Point changes in a minibinder against chicken cathepsin K

The target is cathepsin K from Gallus gallus.

Target sequence: APAAVDWRRKGYVTPVKDQGQCGSCWAFSSVGALEGQLKRRTGKLLSLSPQNLVYCVSNNNGCGGGYMTNAFEYVRLNRGIDSEDAYPYIGQDESCMYSPTGKAAKCRGYREIPEDNEKALKRAVARIGPVSVGIDASLPSFQFYSRGVYYDTGCNPENINHAVLAVGYGAQKGTKHWIIKNSWGTEWGNKGYVLLARNMKQTCGIANLASFPKM

Starting binder sequence: REELEKLKRRLLRFMNRNYGVYEFKLDGNRVYLYFEPNVSLSEEEKKSMEIMTEAFLELYEEAKKE

Predicted starting complex, target first:
Amino acid sequence: APAAVDWRRKGYVTPVKDQGQCGSCWAFSSVGALEGQLKRRTGKLLSLSPQNLVYCVSNNNGCGGGYMTNAFEYVRLNRGIDSEDAYPYIGQDESCMYSPTGKAAKCRGYREIPEDNEKALKRAVARIGPVSVGIDASLPSFQFYSRGVYYDTGCNPENINHAVLAVGYGAQKGTKHWIIKNSWGTEWGNKGYVLLARNMKQTCGIANLASFPKM
Amino acid sequence: REELEKLKRRLLRFMNRNYGVYEFKLDGNRVYLYFEPNVSLSEEEKKSMEIMTEAFLELYEEAKKE
Repeated sequence: APAAVDWRRKGYVTPVKDQGQCGSCWAFSSVGALEGQLKRRTGKLLSLSPQNLVYCVSNNNGCGGGYMTNAFEYVRLNRGIDSEDAYPYIGQDESCMYSPTGKAAKCRGYREIPEDNEKALKRAVARIGPVSVGIDASLPSFQFYSRGVYYDTGCNPENINHAVLAVGYGAQKGTKHWIIKNSWGTEWGNKGYVLLARNMKQTCGIANLASFPKM
Repeated sequence: REELEKLKRRLLRFMNRNYGVYEFKLDGNRVYLYFEPNVSLSEEEKKSMEIMTEAFLELYEEAKKE
């Protein structure tokens, strides 16, 4: 695998979004991974609908949280997911309003990354594209992150509470990192991104809840 | 200063996202939080808000020195 990968440079990553007051990080993480695979399969980059997932993935909890693997399975069983334009984000739980005419992507299933295995996560990011991951985002240092490689020994790999997207990896001044797309708007972090320490005992649990869709 | 205003916006966004705070005021080293109607906070949530507010104040005071 290469020493560095950044899928943003290949046009696999849509603009940073903002989930608002809805706990829909899992939906934004899921669509981010699907968007990457759509680009890989079709050459087209477009934003997919997190609202489609928030309303329609019945075994998740809408704005109360959920798993990306449930979202991928929903897209498989539903035989599609709408584009953002066809099913705009409003950040609330409501009735599922999926429209087949707005369908922009499909999913054939998903794969999970072995827990506590940053080498496997690196291989997946290198070979597949952006990967959905869960992390502990609860520390003030994460909330106020602005630049550099994020590392805080208080981050708890066993306390996964936020879903984000690994869009690459690399190193900055000798410190290895993951390139992470968040869904808290472009003003958070470094234009909506954080560089999260890599190979430092899988900080914040980056490799404990990672998956990608099969397309 | 832009750095100080950025820190304030980040605190507000965090508090709004997690606890329904629509505004805050900073008076010296005290942070006053204004909640949307019918917000009810658990003791765990109140503690988390306190921790985050303290972290904000620390960062804010450091940024003022620069």

All structures and binding outcomes here are computed predictions, and none has been checked by experiment.

1. Against the target, the Arg9 to Lys form is predicted to perform on a par with the parent, the best design so far, which here is the starting sequence. Arg9 sits in the binder's first helix and forms a salt bridge with target Glu187. Lysine keeps the positive charge, but the mutant's pose is too uncertain to show whether the bridge survives. The parent keeps Arg9.

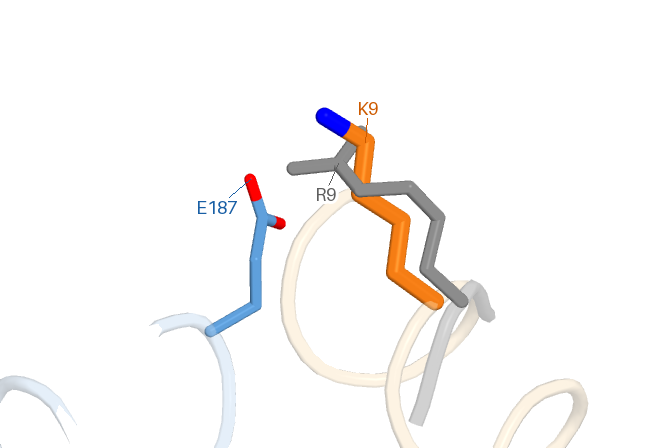
Binder Arg9 to Lys beside target Glu187, with the old side chain in gray, the new one in orange and the target in blue. Dashes in these pictures mark polar contacts in a single prediction; the text follows the consensus of the predictions, so the two can differ.

2. The Lys25 to Glu mutant looks, in the prediction, like a worse binder than the parent. Lys25 lies on the binder's first strand and has no stable contact with the target, and the mutant cannot be placed reliably. The change reverses a charge, but the contacts do not explain the loss. Lys25 stays.

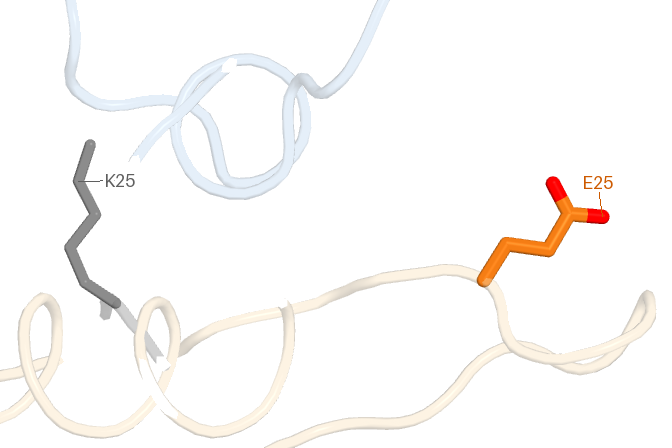
Binder Lys25 to Glu, with the old binder laid onto the new pose and no target residue near enough to draw.

3. Here Gly20 to Ser is examined, and predicted binding is essentially unaffected. Binder Gly20 is a loop residue that only grazes target Gln21. Serine adds a small polar side chain, but the model does not settle on a pose, so no new hydrogen bond can be assigned to it. The change is not kept.

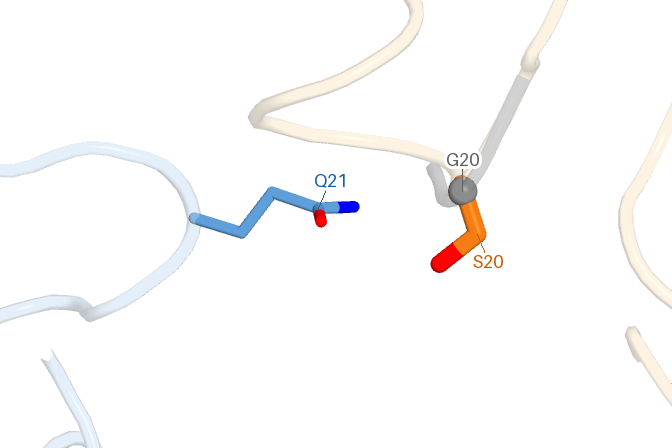
Binder Gly20 to Ser, shown with target Gln21.

4. Modelled binding after Leu11 to Phe is worse than that of the parent. Leu11, in the first helix, rests against target Phe144, as do binder Arg10, Met52, Phe56 and Leu59. The mutant gives no dependable pose. One possible reading is that a bulkier, more rigid ring fits poorly among the side chains already gathered around Phe144. Leu11 stays.

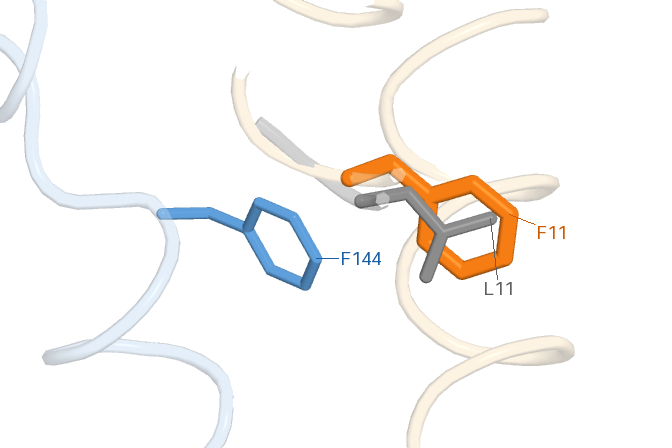
Binder Leu11 to Phe, shown with target Phe144.

5. Model output for Glu36 to Tyr: slightly impaired binding to the target. From a binder loop, Glu36 makes a hydrogen bond to target Gln21. Where the tyrosine would sit is unresolved, though a large aromatic group may be a poorer partner for the glutamine amide than a carboxylate is. The change is dropped.

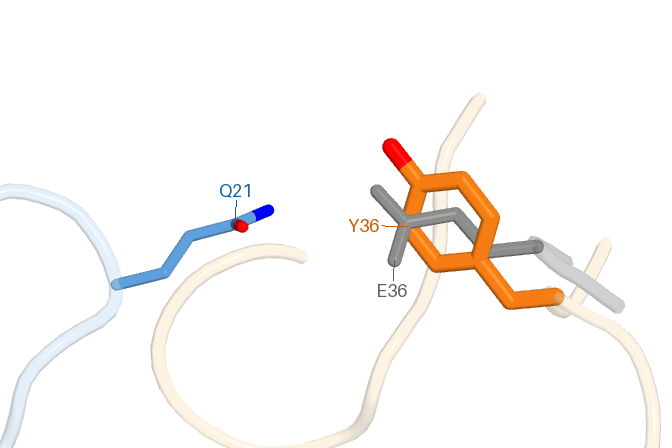
Binder Glu36 to Tyr, shown with target Gln21.

6. Next comes Arg9 to Gly, which leaves predicted binding about the same. Removing the side chain removes the salt bridge to target Glu187. Binder Arg13 now lies against Glu187 and gives up its own bridge to target Asp18. The charge pair at position 9 therefore seems dispensable, perhaps in part because a neighbour can cover the glutamate. The parent is unchanged.

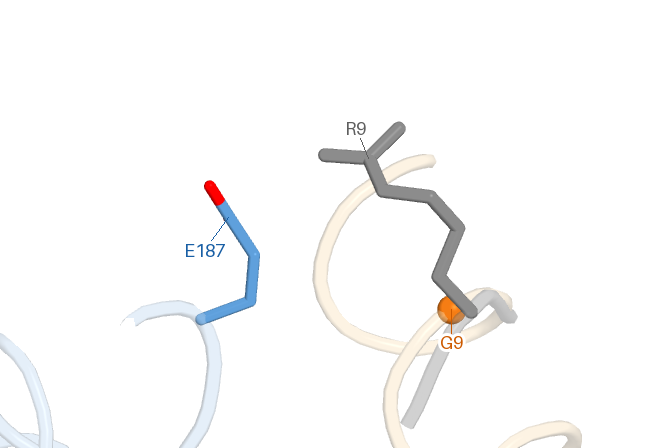
Binder Arg9 to Gly, shown with target Glu187.

7. Against the target, the Lys6 to Gly form is computed to perform about as well as the parent. Lys6, in the first helix, only brushes target Glu187 and Gly189, and glycine makes no lasting contact. Such a marginal touch probably contributes little. Lys6 is retained.

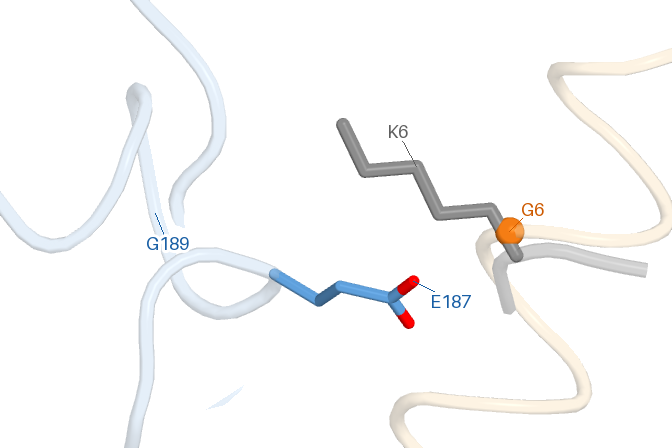
Binder Lys6 to Gly, shown with target Glu187 and Gly189.

8. The Arg17 to Tyr mutant looks like neither a better nor a worse binder than the parent in the model. Arg17, in the first helix, hydrogen bonds to target Gln143 and lies against target Trp184. Tyrosine instead meets target Gly20, Gln21 and Cys22 and hydrogen bonds to the backbone of target Gly23. Elsewhere, binder Glu3 gains a salt bridge to target Arg147, while binder Lys6 and Arg13 settle against target Glu187 and Trp184, respectively. Binder Asn16 loses its backbone hydrogen bond and its packing with Gln21. The gains and losses appear to cancel, and Arg17 stays.

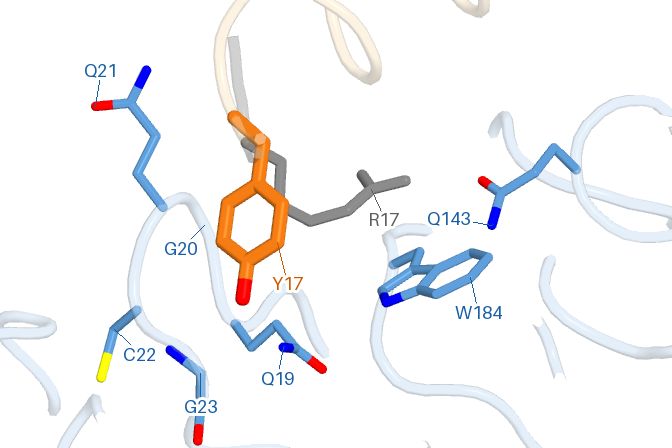
Binder Arg17 to Tyr, shown with target Gln19 through Gly23, Gln143 and Trp184.

9. Here Arg17 to Leu is examined, and predicted binding is diminished. No trustworthy pose emerges. A leucine side chain cannot supply arginine's hydrogen bond to target Gln143 and may be too short to reach target Trp184. Since tyrosine is tolerated, the position seems to favor a long side chain with a hydrogen-bonding tip, charged or not. The change is dropped.

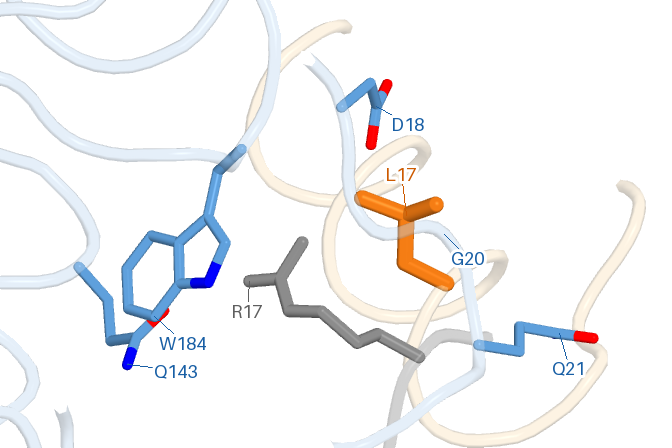
Binder Arg17 to Leu, shown with target Asp18, Gly20, Gln21, Gln143 and Trp184.

10. Computed binding after Phe14 to His is on par with that of the parent. Phe14, in the first helix, leans on target Gln143. Histidine keeps that contact and adds a hydrogen bond to the same residue, while binder Arg10 gains packing against target Gly189. The extra bond brings no clear benefit, possibly because both polar groups must give up water to form it. Phe14 stays.

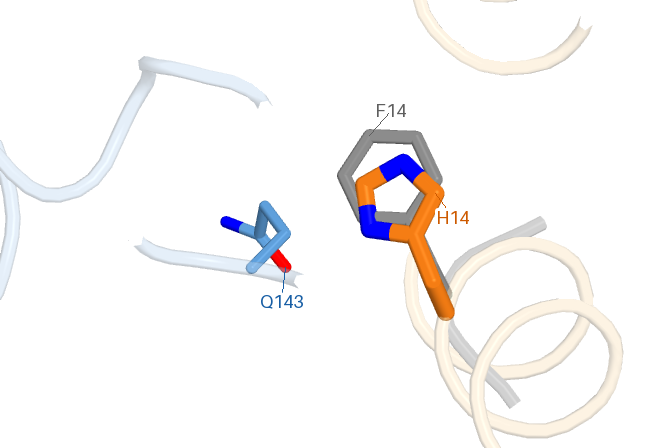
Binder Phe14 to His, shown with target Gln143.

11. Model output for Phe14 to Tyr together with Glu36 to Asp: improved binding to the target. Tyr14 rests on target Gln143 as phenylalanine does, and the shorter Asp36 only skims target Gln21, where glutamate makes a hydrogen bond. These contacts do not account for the gain, and neither change is tested alone, so the credit belongs to the pair. Both pass into the new parent.

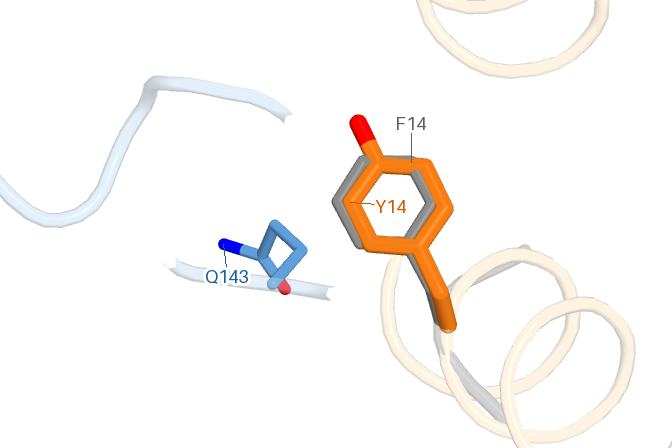
Binder Phe14 to Tyr, shown with target Gln143.

12. Turning to Glu58 to Lys, the change helps predicted binding. Position 58 is in the binder's second helix, and neither residue holds a contact with the target. Reversing the charge could alter longer-range electrostatics or the helix itself, but the contacts offer no explanation. Lys58 is carried forward.

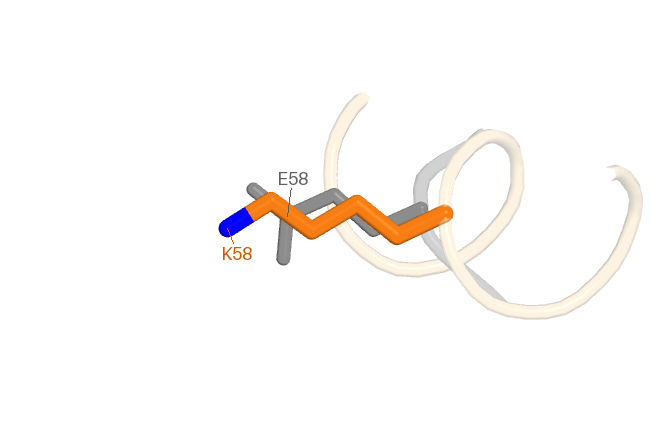
Binder Glu58 to Lys, with no target residue near enough to draw.

13. Against the target, the Lys46 to Tyr form is predicted to perform worse than the parent. This second-helix position has no regular contact with the target before or after. At the interface, binder Arg13 trades its salt bridge with target Asp18 for packing against target Glu187, and binder Arg10 gains packing against target Gly189. The same Arg13 shift carries no penalty in mutant 6, so it is a weak explanation here. Lys46 stays.

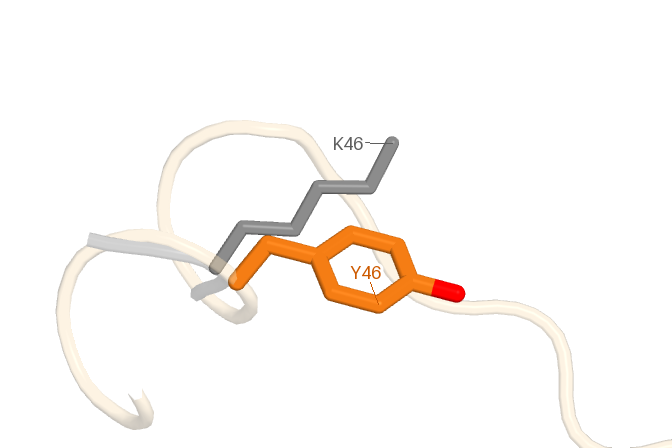
Binder Lys46 to Tyr, with no target residue near enough to draw.

14. The Arg10 to Leu mutant looks like a better binder than the parent in the prediction. Arg10, in the first helix, hydrogen bonds to the backbone of target Phe144, Tyr145, Glu187 and Gly189 and lies against Phe144 and Ser146. Leucine keeps only the packing with Phe144. Burying a charged group is costly, and arginine's hydrogen bonds may not repay that cost, whereas a compact nonpolar side chain suits an aromatic neighbour. Leu10 joins the parent.

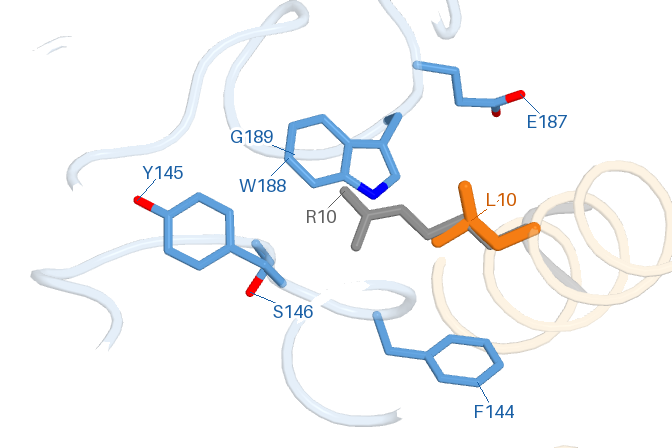
Binder Arg10 to Leu, shown with target Phe144, Tyr145, Ser146, Glu187, Trp188 and Gly189.

15. Here Leu10 to Arg and Lys64 to Leu are examined together, and predicted binding is greatly diminished. Arg10 recovers its hydrogen bonds to the target backbone and presses against target Phe144 and Trp188, while binder Arg17 loses its bond to target Gln143. Position 64, in the second helix, makes no stable contact either way. Mutant 14 suggests that restoring arginine causes some of the loss, but the share due to Leu64 is unknown. Neither change is kept.

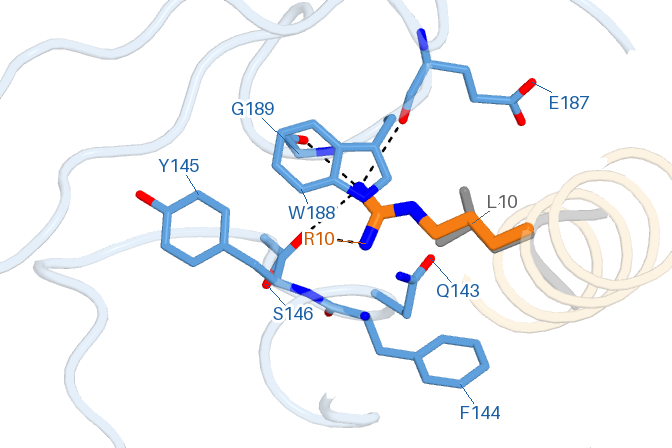
Binder Leu10 to Arg, shown with target Gln143 through Ser146 and Glu187 through Gly189.

16. Modelled binding after Tyr14 to Phe with Asn38 to Gly is worse than that of the parent. Either ring at position 14 sits against target Gln143, and loop position 38 holds no target contact in either form. Binder Lys6 loses the packing it has with target Glu187 in the parent. The result fits a useful role for the tyrosine hydroxyl, but glycine could equally be loosening the loop. The parent keeps Tyr14 and Asn38.

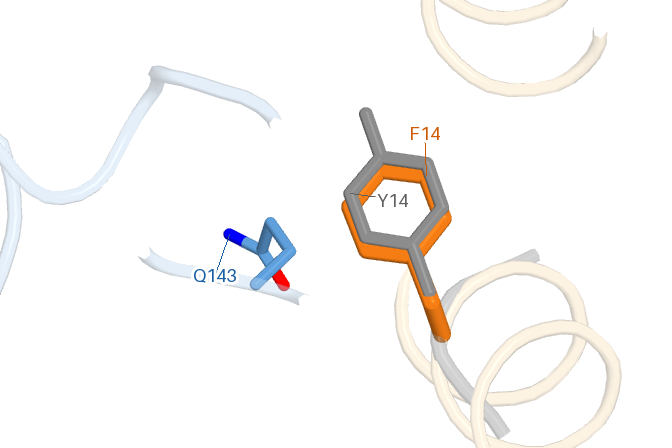
Binder Tyr14 to Phe, shown with target Gln143.

17. Model output for Arg9 to Asn: essentially unaltered binding to the target. In this parent, Arg9 both lies against target Glu187 and forms a salt bridge with it. Asparagine substitutes a hydrogen bond, and binder Lys6 swaps its packing with Glu187 for a bond to the backbone of target Gly189. Again the positive charge at position 9 appears unnecessary. The change is not adopted.

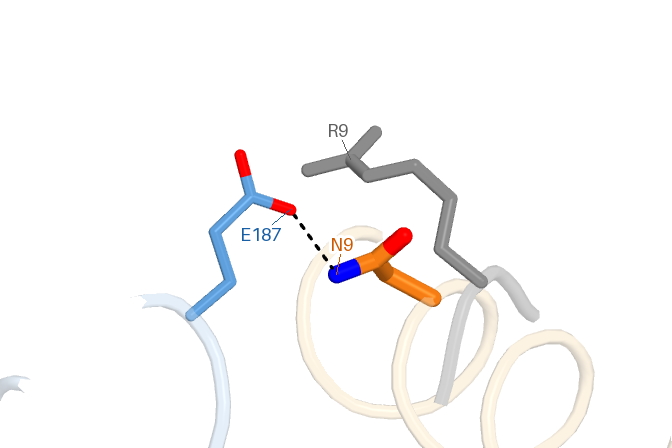
Binder Arg9 to Asn, shown with target Glu187.

18. Next comes Arg9 to Tyr, which helps predicted binding. Tyrosine gives up the salt bridge but still lies against target Glu187, and binder Lys6 loses its packing there. Lysine, glycine and asparagine each roughly match arginine, so removing the charge is unlikely to be the whole reason. The broad ring may simply cover the glutamate side chain better. Tyr9 is kept.

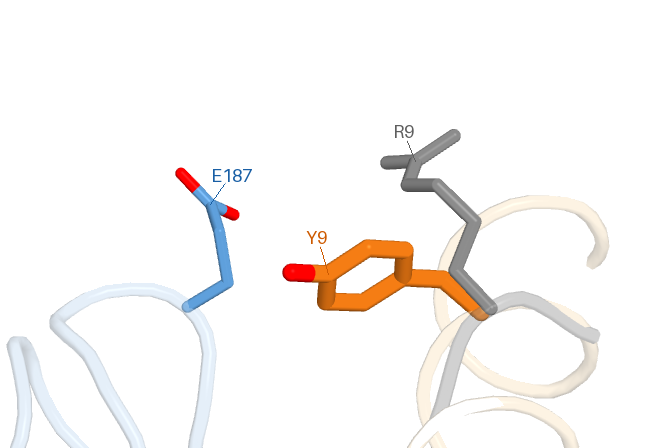
Binder Arg9 to Tyr, shown with target Glu187.

Mutant 18 is the best design overall, carrying Arg9 to Tyr, Arg10 to Leu, Phe14 to Tyr, Glu36 to Asp and Glu58 to Lys. It is predicted to bind far better than the starting design, with moderate confidence in the modelled interface.

Final binder sequence: REELEKLKYLLLRYMNRNYGVYEFKLDGNRVYLYFDPNVSLSEEEKKSMEIMTEAFLKLYEEAKKE

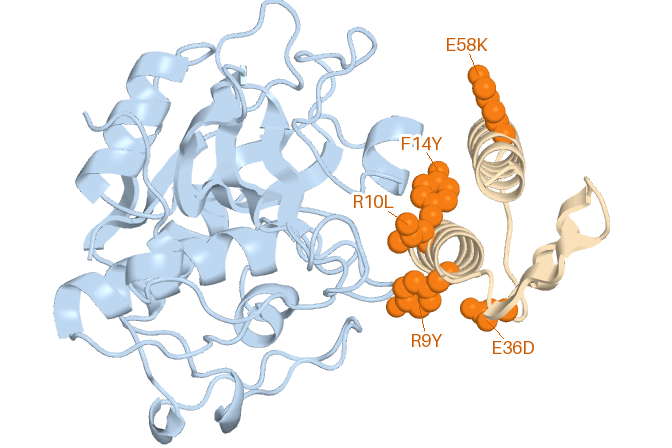
The whole final complex, with the target in pale blue, the binder in pale orange and the side chains that differ from the start as orange spheres.

The predictions favor a binder that surrounds target Phe144 with nonpolar side chains, here Leu10, Leu11, Met52, Phe56 and Leu59. In the final model, Leu10 also reaches target Trp188, Met52 touches target Gln143, and binder Met52 and Ala55 cover target Pro140. Leucine is preferred to arginine at position 10, despite arginine's hydrogen bonds, and to phenylalanine at position 11.

Around that patch, the predictions favor tyrosine at binder position 9 against target Glu187, and a long hydrogen-bonding side chain at position 17, where arginine spans target Gln143 and Trp184. Binder Tyr14 against Gln143 and Asp36, which hydrogen bonds to target Gln21 in the final model, are supported only as a pair. Binder Arg13 and Asn16 engage target Asp18 and Gln21, respectively, though neither is varied. Away from the interface, lysine is favored at binder positions 25, 46 and 58, for reasons the contacts do not reveal. The binder residues to avoid, on these predictions, are Arg10, Phe11, Leu17, Glu25, Tyr46 and, more mildly, Tyr36.